# Substitutions in an antibody Fv against a bacterial ubiquitin-like protein

The starting design is an antibody Fv that sits across a strand surface and the C-terminal tail of its target, a bacterial ubiquitin-like domain-containing protein. All structures and binding outcomes here are computed predictions, not experimental measurements.

Target: MAKITVRLYTTLKEKVGRGKVELEAKNVADALEELREQFGTKFTDQLYDPSGKIKNYYILLLSGHTVDKEEIKKTKVKEGDILHIFPPIAGG

Starting design: VH: EVQLVQSGAEVKKPGESLKISCKGSGYTDDVQLIGWVRQMPGKGLEWMGIIIVDISLIRYSPSFQGQVTISADKSITTAYLQWSSLKASDTAMYYCARVNLDLTSPTVDLWGQGTLVTVSS VL: DIVMTQTPLSSPVTLGQPASISCRSSQSLVNSNGVTYLSWLQQRPGQPPRLLIYEASKRFSGVPDRFSGSGAGTDFTLKISRVEAEDVGVYYCMQSFQLPYTFGGGTKVEIK

A model of the two together, with the target as the first chain:
């Protein structure tokens, strides 16, 4: 388990109520599950499609590196990492 | 406080190369989204493209694809705009601008001071 | 590309009088979340643009309350309730609904 910061932006930040969340996780999938448990549908309705997949226009960025959405369980985090959940850079 | 500081004015001849810079300051932990905007003399604003500095992910406006190169060096929080062979029609003011993602919508909320590029024979 | 059309091209105004600038987009700028992706910028002579209004009607920090934005969908208006000498410049609407971002052609506000 590592202590990390998750950065949230735009609508996701507004729905969750904050732009930074500190949590402990071992990998990216674990970090997203902690956010789901803490914020519920305010978080999940924005990030996931109805099938439960992360919406394709979000980009996950872990301390300067893009995270493959298919590899989130295998993508370990380390102490002090910052996970950015990057929103659409255009509205439509 | 966050600022965008651009490199100084340039006077060039057609066919010369040029690389201008836009340095962000005030944040090292935040991801930077930087756009480039052209303003030809006496004309309006034209979006050229955008880069996510941290990962060098680029989206060009179609009319600028293949005409310029946008790049970045994340270690110094700097975005670049460059031409391999300048034309007189490249004479313009070039701005960098930040796309702010902390608002509900993507919003251009910070502009560099501009870099005047003059290309003349 | 979304075409942004501004009117008028020039707006000469007597000091202290109101100014009104219109912007129309070629398609709706409202997302399914109800957010409007329309901004207004001011460019004073010899200066870079600066943000005045975002999300159609929200004043950016430090912008005087004589500036107001309104509209939804495709039709938007910037109003200056009482024009001051420092308001001289060119005003642009801008959409961030889709890439490439696009600007209106600009409206020059000047004192007559």
């Amino acid at each position: 388990m590592a202590k990390i910061t998750v950065r949230l932006y735009t609508t996701l930040k507004e729905k969750v109520g904050r732009g930074k969340v500190e949590l402990e996780a071992k990998n990216v999938a674990d970090a997203l599950e902690e956010l789901r448990e803490q914020f519920g549908t305010k978080f999940t309705d924005q990030l996931y499609d109805p099938s439960g997949k992360i919406k394709n226009y979000y980009i996950l960025l872990l301390s300067g590196h893009t995270v493959d959405k298919e590899e989130i369980k295998k993508t370990k985090v380390k102490e002090g990492d910052i996970l950015h959940i990057f929103p659409p850079i255009a509205g439509g | 406080e966050v600022q965008l500081v651009q490199s100084g004015a340039e006077v060039k001849k057609p066919g010369e190369s040029l690389k201008i810079s836009c340095k962000g300051s005030g944040y090292t932990d935040d991801v930077q989204l930087i756009g480039w905007v052209r303003q030809m003399p006496g004309k309006g604003l034209e979006w050229m493209g955008i880069i996510i500095v941290d990962i060098s992910l680029i989206r060009y406006s179609p009319s600028f694809q293949g005409q310029v190169t946008i790049s970045a060096d994340k270690s110094i929080t700097t975005a670049y705009l460059q031409w391999s062979s300048l034309k007189a029609s490249d004479t313009a003011m070039y701005y960098c601008a930040r796309v702010n993602l902390d608002l509900t919508s993507p919003t251009v909320d910070l502009w560099g001071q501009g870099t005047l590029v003059t290309v003349s024979s | 590309d979304i075409v942004m059309t501004q009117t008028p091209l020039s707006s000469p105004v007597t000091l202290g009088q109101p100014a009104s600038i219109s912007c129309r987009s070629s398609q709706s700028l409202v997302n399914s979340n109800g957010v409007t992706y329309l901004s207004w910028l001011q460019q004073r002579p010899g200066q870079p643009p600066r943000l005045l209004i975002y999300e159609a009607s929200k004043r950016f920090s430090g912008v005087p309350d004589r500036f107001s934005g309104s509209g939804a969908g495709t039709d938007f208006t910037l109003k200056i309730s009482r024009v001051e000498a420092e308001d001289v410049g060119v005003y642009y609407c801008m959409q961030s609904f889709q890439l490439p971002y696009t600007f209106g052609g600009g409206t020059k506000v000047e004192i007559k």

Binder residues carry H: for the heavy chain or L: for the light chain, and target residues have no prefix. Numbering is sequential along each chain rather than by an antibody scheme.

H:V31, H:L33, H:I50, H:I52 and H:I55 cover a largely nonpolar patch formed by L61, H84, F86 and I89. In CDR-H3, H:L101 nestles against Y9, T10, F86 and P87. Beside it, H:D102 forms salt bridges with R7 and K13, while H:D30 of CDR-H1 also pairs with R7. The light chain holds the tail, I89 to G92, largely through hydrogen bonds to its backbone.

Each variant is compared with the reference, the best design so far, which is initially the starting design.

## H:D102E/L:Q98G

H:D102E/L:Q98G scores level with the reference and is not kept. The longer glutamate retains the salt bridges to R7 and K13 and adds contact with Y9. In CDR-L3, L:G98 only grazes A90, as the glutamine does. L:N31 loses its hydrogen bond to G91, so gains and losses may cancel.

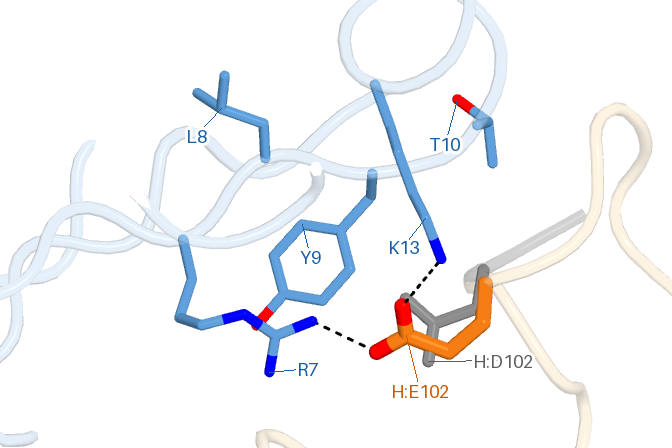
H:D102E, with the old side chain in gray, the new one in orange and target residues R7, L8, Y9, T10 and K13 in blue. These views use one predicted model apiece and draw its polar contacts as dashes; the text follows the consensus of the predictions, so the two can differ.

## H:I55V/L:S96F

With H:I55V/L:S96F, predicted binding is essentially unchanged, and the reference stays. The smaller valine in CDR-H2 still reaches L61. L:F96 bonds to G91 through its backbone, as the serine does, which may explain why so different a side chain is tolerated.

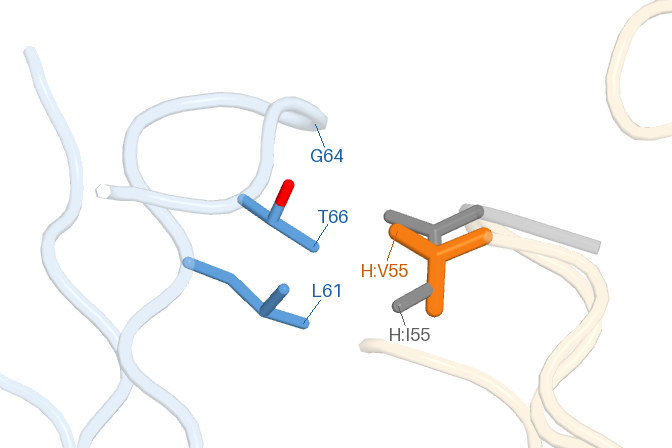
H:I55V beside target residues L61, G64 and T66.

## H:D54V/H:L103F

The calculation favors H:D54V/H:L103F, which becomes the reference. Both sites are peripheral: H:54 skims G64, and as valine also L61, while H:103 only brushes T10 before and after. Elsewhere, H:D29 takes over the R7 salt bridge from H:D30, and the contacts of H:P106 with A90 and L:N31 with G91 disappear. These changes do not readily explain the gain.

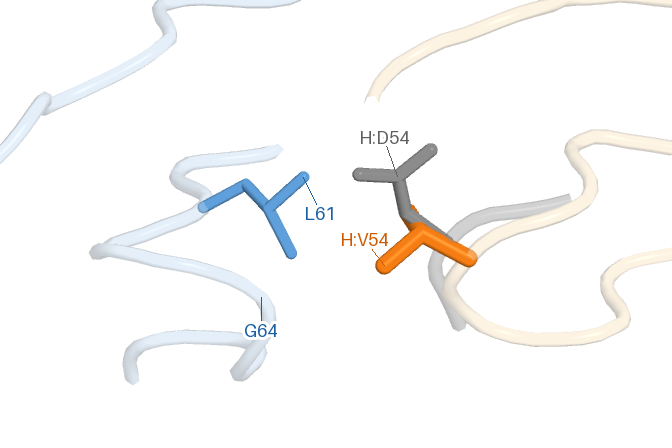
H:D54V with target residues L61 and G64.

## H:L33M/H:L101W

H:L33M/H:L101W is predicted to bind far more weakly and is discarded. Methionine gives up the hold of H:L33 on F86 and I89. Tryptophan extends the contacts of H:101 to P88 and I89 but loses the backbone hydrogen bond to T10, and H:T104 loses its bond to E14. The bulky ring may displace CDR-H3, although either substitution could be responsible.

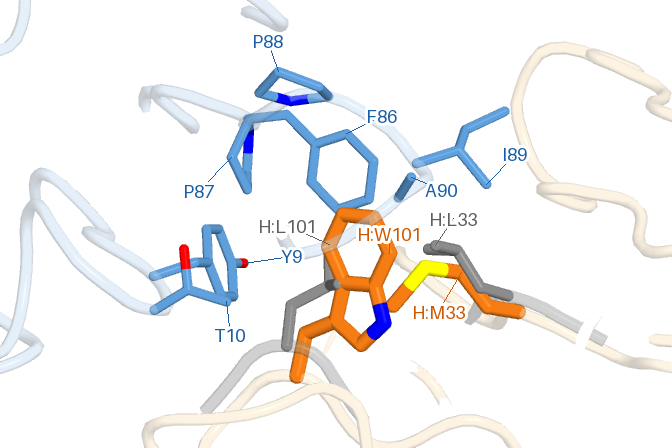
H:L101W and H:L33M among target residues Y9, T10 and F86 to A90.

## H:V54E/L:N33D

The model finds H:V54E/L:N33D about as likely to bind as the reference, which stands. H:E54 settles against L61 and G64, where valine makes only glancing contact. In CDR-L1, L:D33 turns a loose approach to T11 into a hydrogen bond, and L:N31 engages G91 and G92. The cost of drawing charged groups out of water may offset these additions.

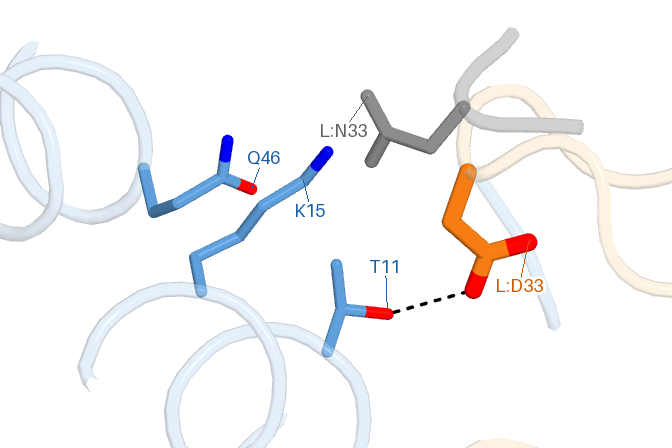
L:N33D near target residues T11, K15 and Q46.

## H:D102E/L:S96T

H:D102E/L:S96T scores above the reference and replaces it. Glutamate again bridges R7 and K13 while leaning on Y9, though the backbone hydrogen bond to K13 is absent. L:S96 has no stable contact in the outgoing reference, whereas L:T96 bonds backbone to backbone with G91. Since glutamate brings no net gain alongside L:Q98G, the benefit may depend on the threonine or on the changed background.

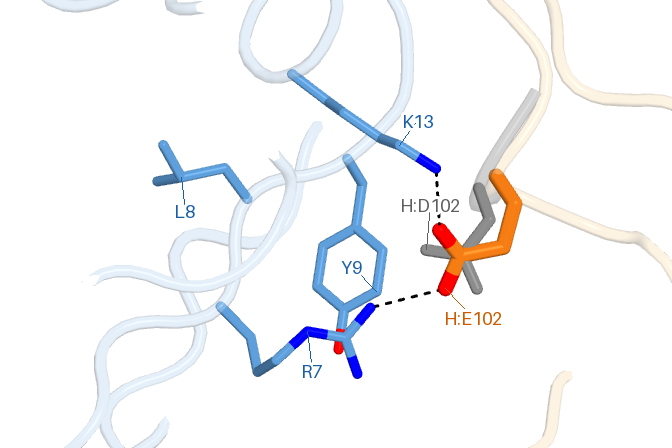
H:D102E alongside target residues R7, L8, Y9 and K13.

## H:E102Y/H:T104L

By the model, H:E102Y/H:T104L is much less likely to bind, so neither substitution is retained. Tyrosine lies against K13 and makes a backbone hydrogen bond to it, but the salt bridges and the Y9 contact are gone. H:L104 touches E14, where threonine touches T11. Removing the acid beside R7 and K13 is a plausible cause of the drop.

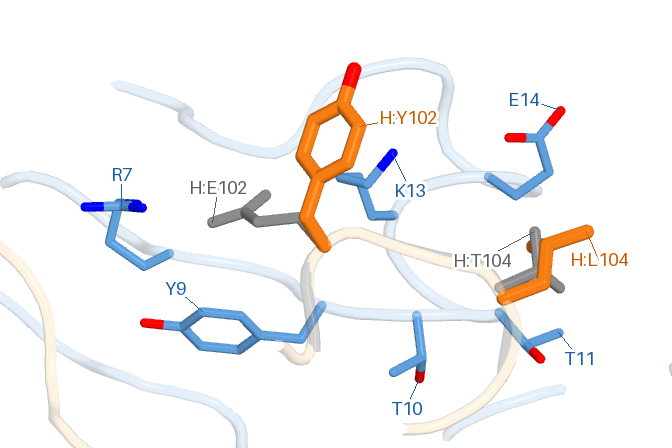
H:E102Y and H:T104L with target residues R7, Y9, T11, K13 and E14.

## H:E102D/L:V35I

H:E102D/L:V35I scores below the reference and is set aside. Aspartate keeps the charge but is one methylene shorter, and here it holds K13 while losing R7 and Y9. L:I35 gives up only a faint contact with T11. The comparison suggests that reach matters at H:102 as well as charge.

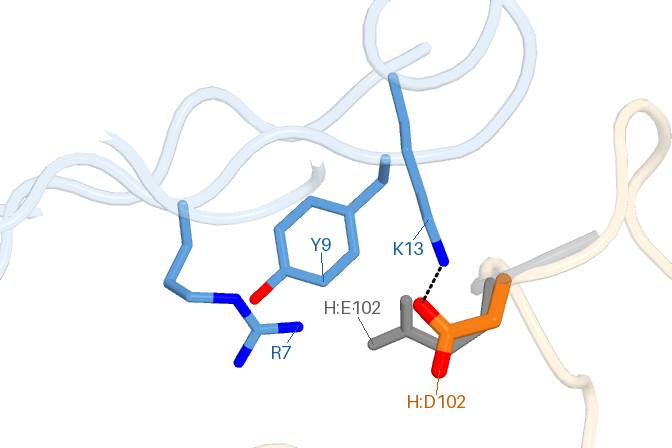
H:E102D next to target residues R7, Y9 and K13.

## H:V31Y/H:T104W

The calculation strongly disfavors H:V31Y/H:T104W, leaving the reference in place. Tyrosine keeps the valine's contacts with H84 and F86 and adds Y9. Tryptophan lies against K13 and E14 instead of T11, and L:N33 loses a hydrogen bond to Q46. The contacts alone do not account for so large a fall, though the rings may crowd a surface already fitted by small side chains.

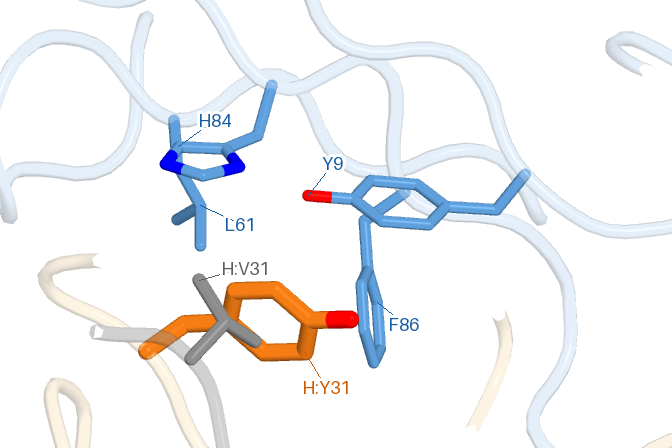
H:V31Y with target residues Y9, L61, H84 and F86.

## H:D29Q/L:F97Y

H:D29Q/L:F97Y makes little difference to predicted binding and is not adopted. Neutral glutamine drops the salt bridge to R7, and L:Y97 merely brushes G91, where phenylalanine makes a backbone hydrogen bond. H:I52 replaces H:I50 against I89. H:D29 may be dispensable because H:E102 also offers R7 a countercharge.

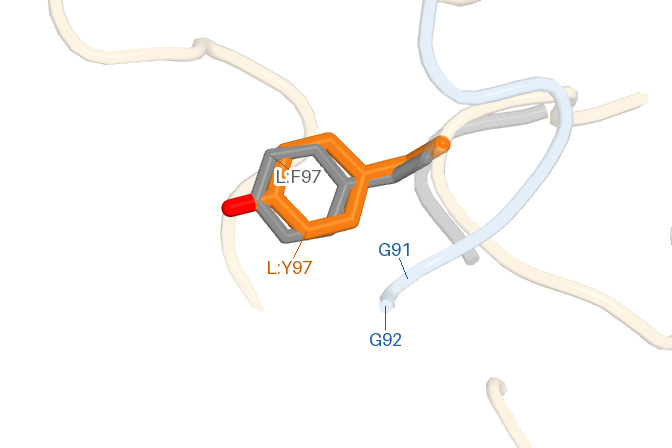
L:F97Y beside target residues G91 and G92.

## H:Q32A/L:N31D

H:Q32A/L:N31D is predicted to bind more tightly and is carried forward as the reference. Neither glutamine nor alanine at H:32 makes lasting contact with the target, and L:31 goes from no stable contact to a light touch on T11. Direct contacts do not explain the result. A change in loop shape or longer-range electrostatics is possible.

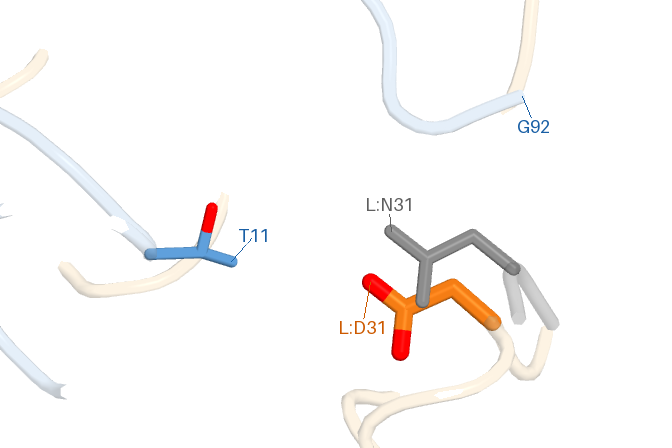
L:N31D with target residues T11 and G92.

## H:I55E/H:E102L

H:I55E/H:E102L scores far below the reference and is dropped. H:I55 sits loosely in this reference, whereas H:E55 rests on L61, G64 and H65 and hydrogen-bonds to the backbone of H65 and T66. H:L102 preserves the Y9 contact and the backbone bond to K13 but cannot form salt bridges. A fall despite the richer CDR-H2 contacts again points to the charge at H:102.

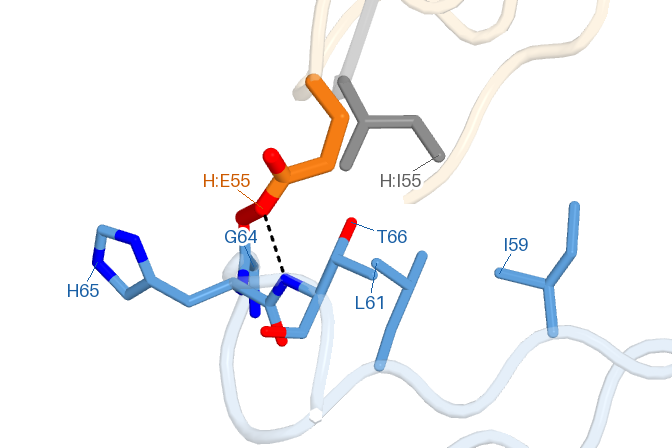
H:I55E among target residues I59, L61, G64, H65 and T66.

## H:I55L/L:L99D

The calculation has no clear preference between H:I55L/L:L99D and the reference, which is retained. H:L55 finds a nonpolar partner in I59. L:D99 gives up the leucine's contact with I89 and only skims A90. H:L33 also leaves I89, but H:R59 moves against it, perhaps compensating.

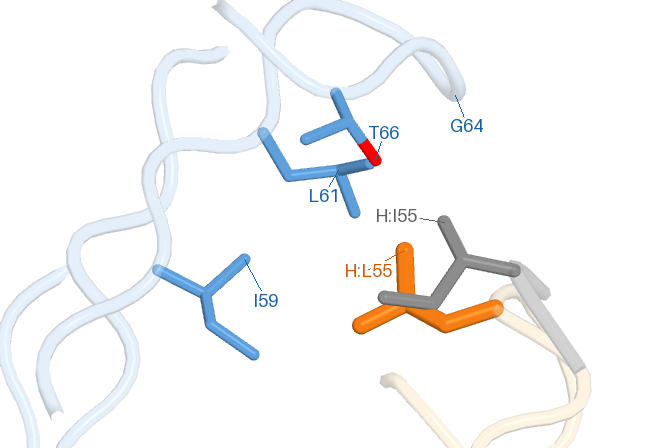
H:I55L near target residues I59, L61, G64 and T66.

## H:V54Q/L:Y37L

Weaker binding is predicted for H:V54Q/L:Y37L, and the reference stays. Glutamine loosens the valine's contact with G64, and L:L37 fails to replace the tyrosine against G91. A flat ring suits the exposed backbone of a glycine, and H:54 accepts the similarly sized glutamate in an earlier variant, so losing L:Y37 is the likelier cause.

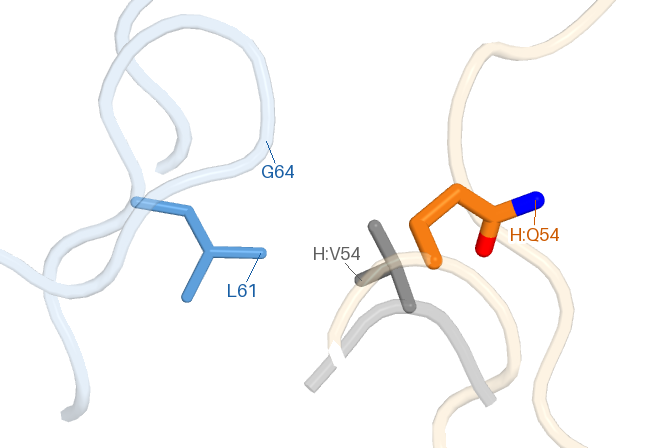
H:V54Q beside target residues L61 and G64.

## H:D30N/L:F97Q

H:D30N/L:F97Q scores about the same as the reference and is not taken up. Asparagine loses the hydrogen bond from H:D30 to H84, and glutamine loses both the backbone bond to G91 and the contact with G92. These interactions appear to contribute little.

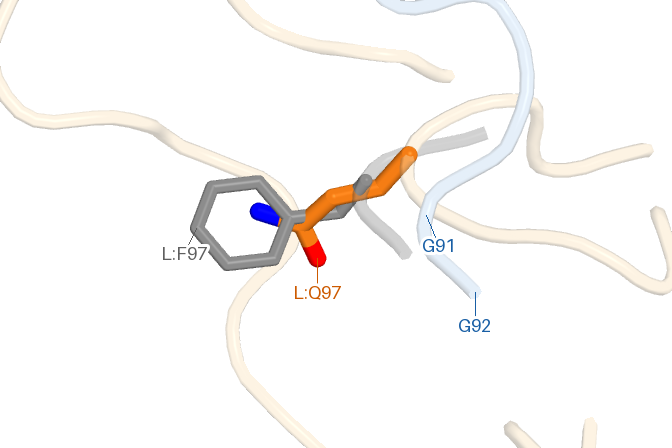
L:F97Q with target residues G91 and G92.

## H:V54T/H:E102D

The model rates H:V54T/H:E102D less likely to bind, and it is not kept. Threonine, close to valine in shape, still meets G64. Aspartate this time retains the salt bridges and the backbone bond to K13, but lacks the Y9 contact. Glutamate's extra methylene may therefore matter for packing, although a cost from the more polar H:T54 cannot be excluded.

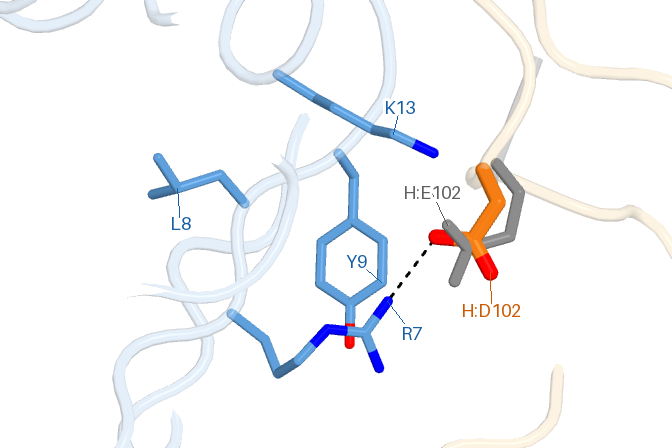
H:E102D alongside target residues R7, L8, Y9 and K13.

## The final design: H:Q32A/H:D54V/H:D102E/H:L103F/L:N31D/L:S96T

The best design overall is the reference established by H:Q32A/L:N31D, which also carries H:D54V/H:L103F and H:D102E/L:S96T. It scores far above the starting design, and its interface is predicted with confidence.

Final design: VH: EVQLVQSGAEVKKPGESLKISCKGSGYTDDVALIGWVRQMPGKGLEWMGIIIVVISLIRYSPSFQGQVTISADKSITTAYLQWSSLKASDTAMYYCARVNLEFTSPTVDLWGQGTLVTVSS VL: DIVMTQTPLSSPVTLGQPASISCRSSQSLVDSNGVTYLSWLQQRPGQPPRLLIYEASKRFSGVPDRFSGSGAGTDFTLKISRVEAEDVGVYYCMQTFQLPYTFGGGTKVEIK

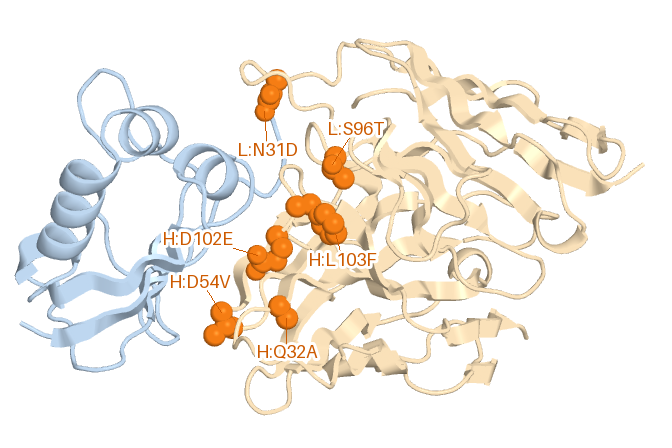
The final complex, with the target in pale blue, the binder in pale orange and the side chains that differ from the start as orange spheres.

## What this target wants from a binder

Because the substitutions come in pairs, preferences at single positions remain inferences. The predictions most consistently favor an acid at H:102, facing R7 and K13, and preferably glutamate, which also lies against Y9. Both variants with an uncharged residue there fall sharply.

Around F86 and I89, the predictions favor keeping the aliphatic H:V31, H:L33 and H:L101, with the backbone of H:L101 bonded to T10 and the small H:T104 nearby. H:I50, H:I52 and H:P106 complete this surface but are untested. The tail is held by the ring of L:Y37 on G91 and by hydrogen bonds from L:T96 to G91 and from the untested L:Y101 to I89.

At the margins, the favored design carries H:A32, H:V54, H:F103 and L:D31, for reasons the contacts leave unclear, while H:29, H:30, H:55, L:97 and L:99 each tolerate some change. The calculation argues against neutralizing or shortening H:E102, replacing the ring of L:Y37 with leucine, and placing large aromatics at H:31, H:101 or H:104, even when they touch more of the target.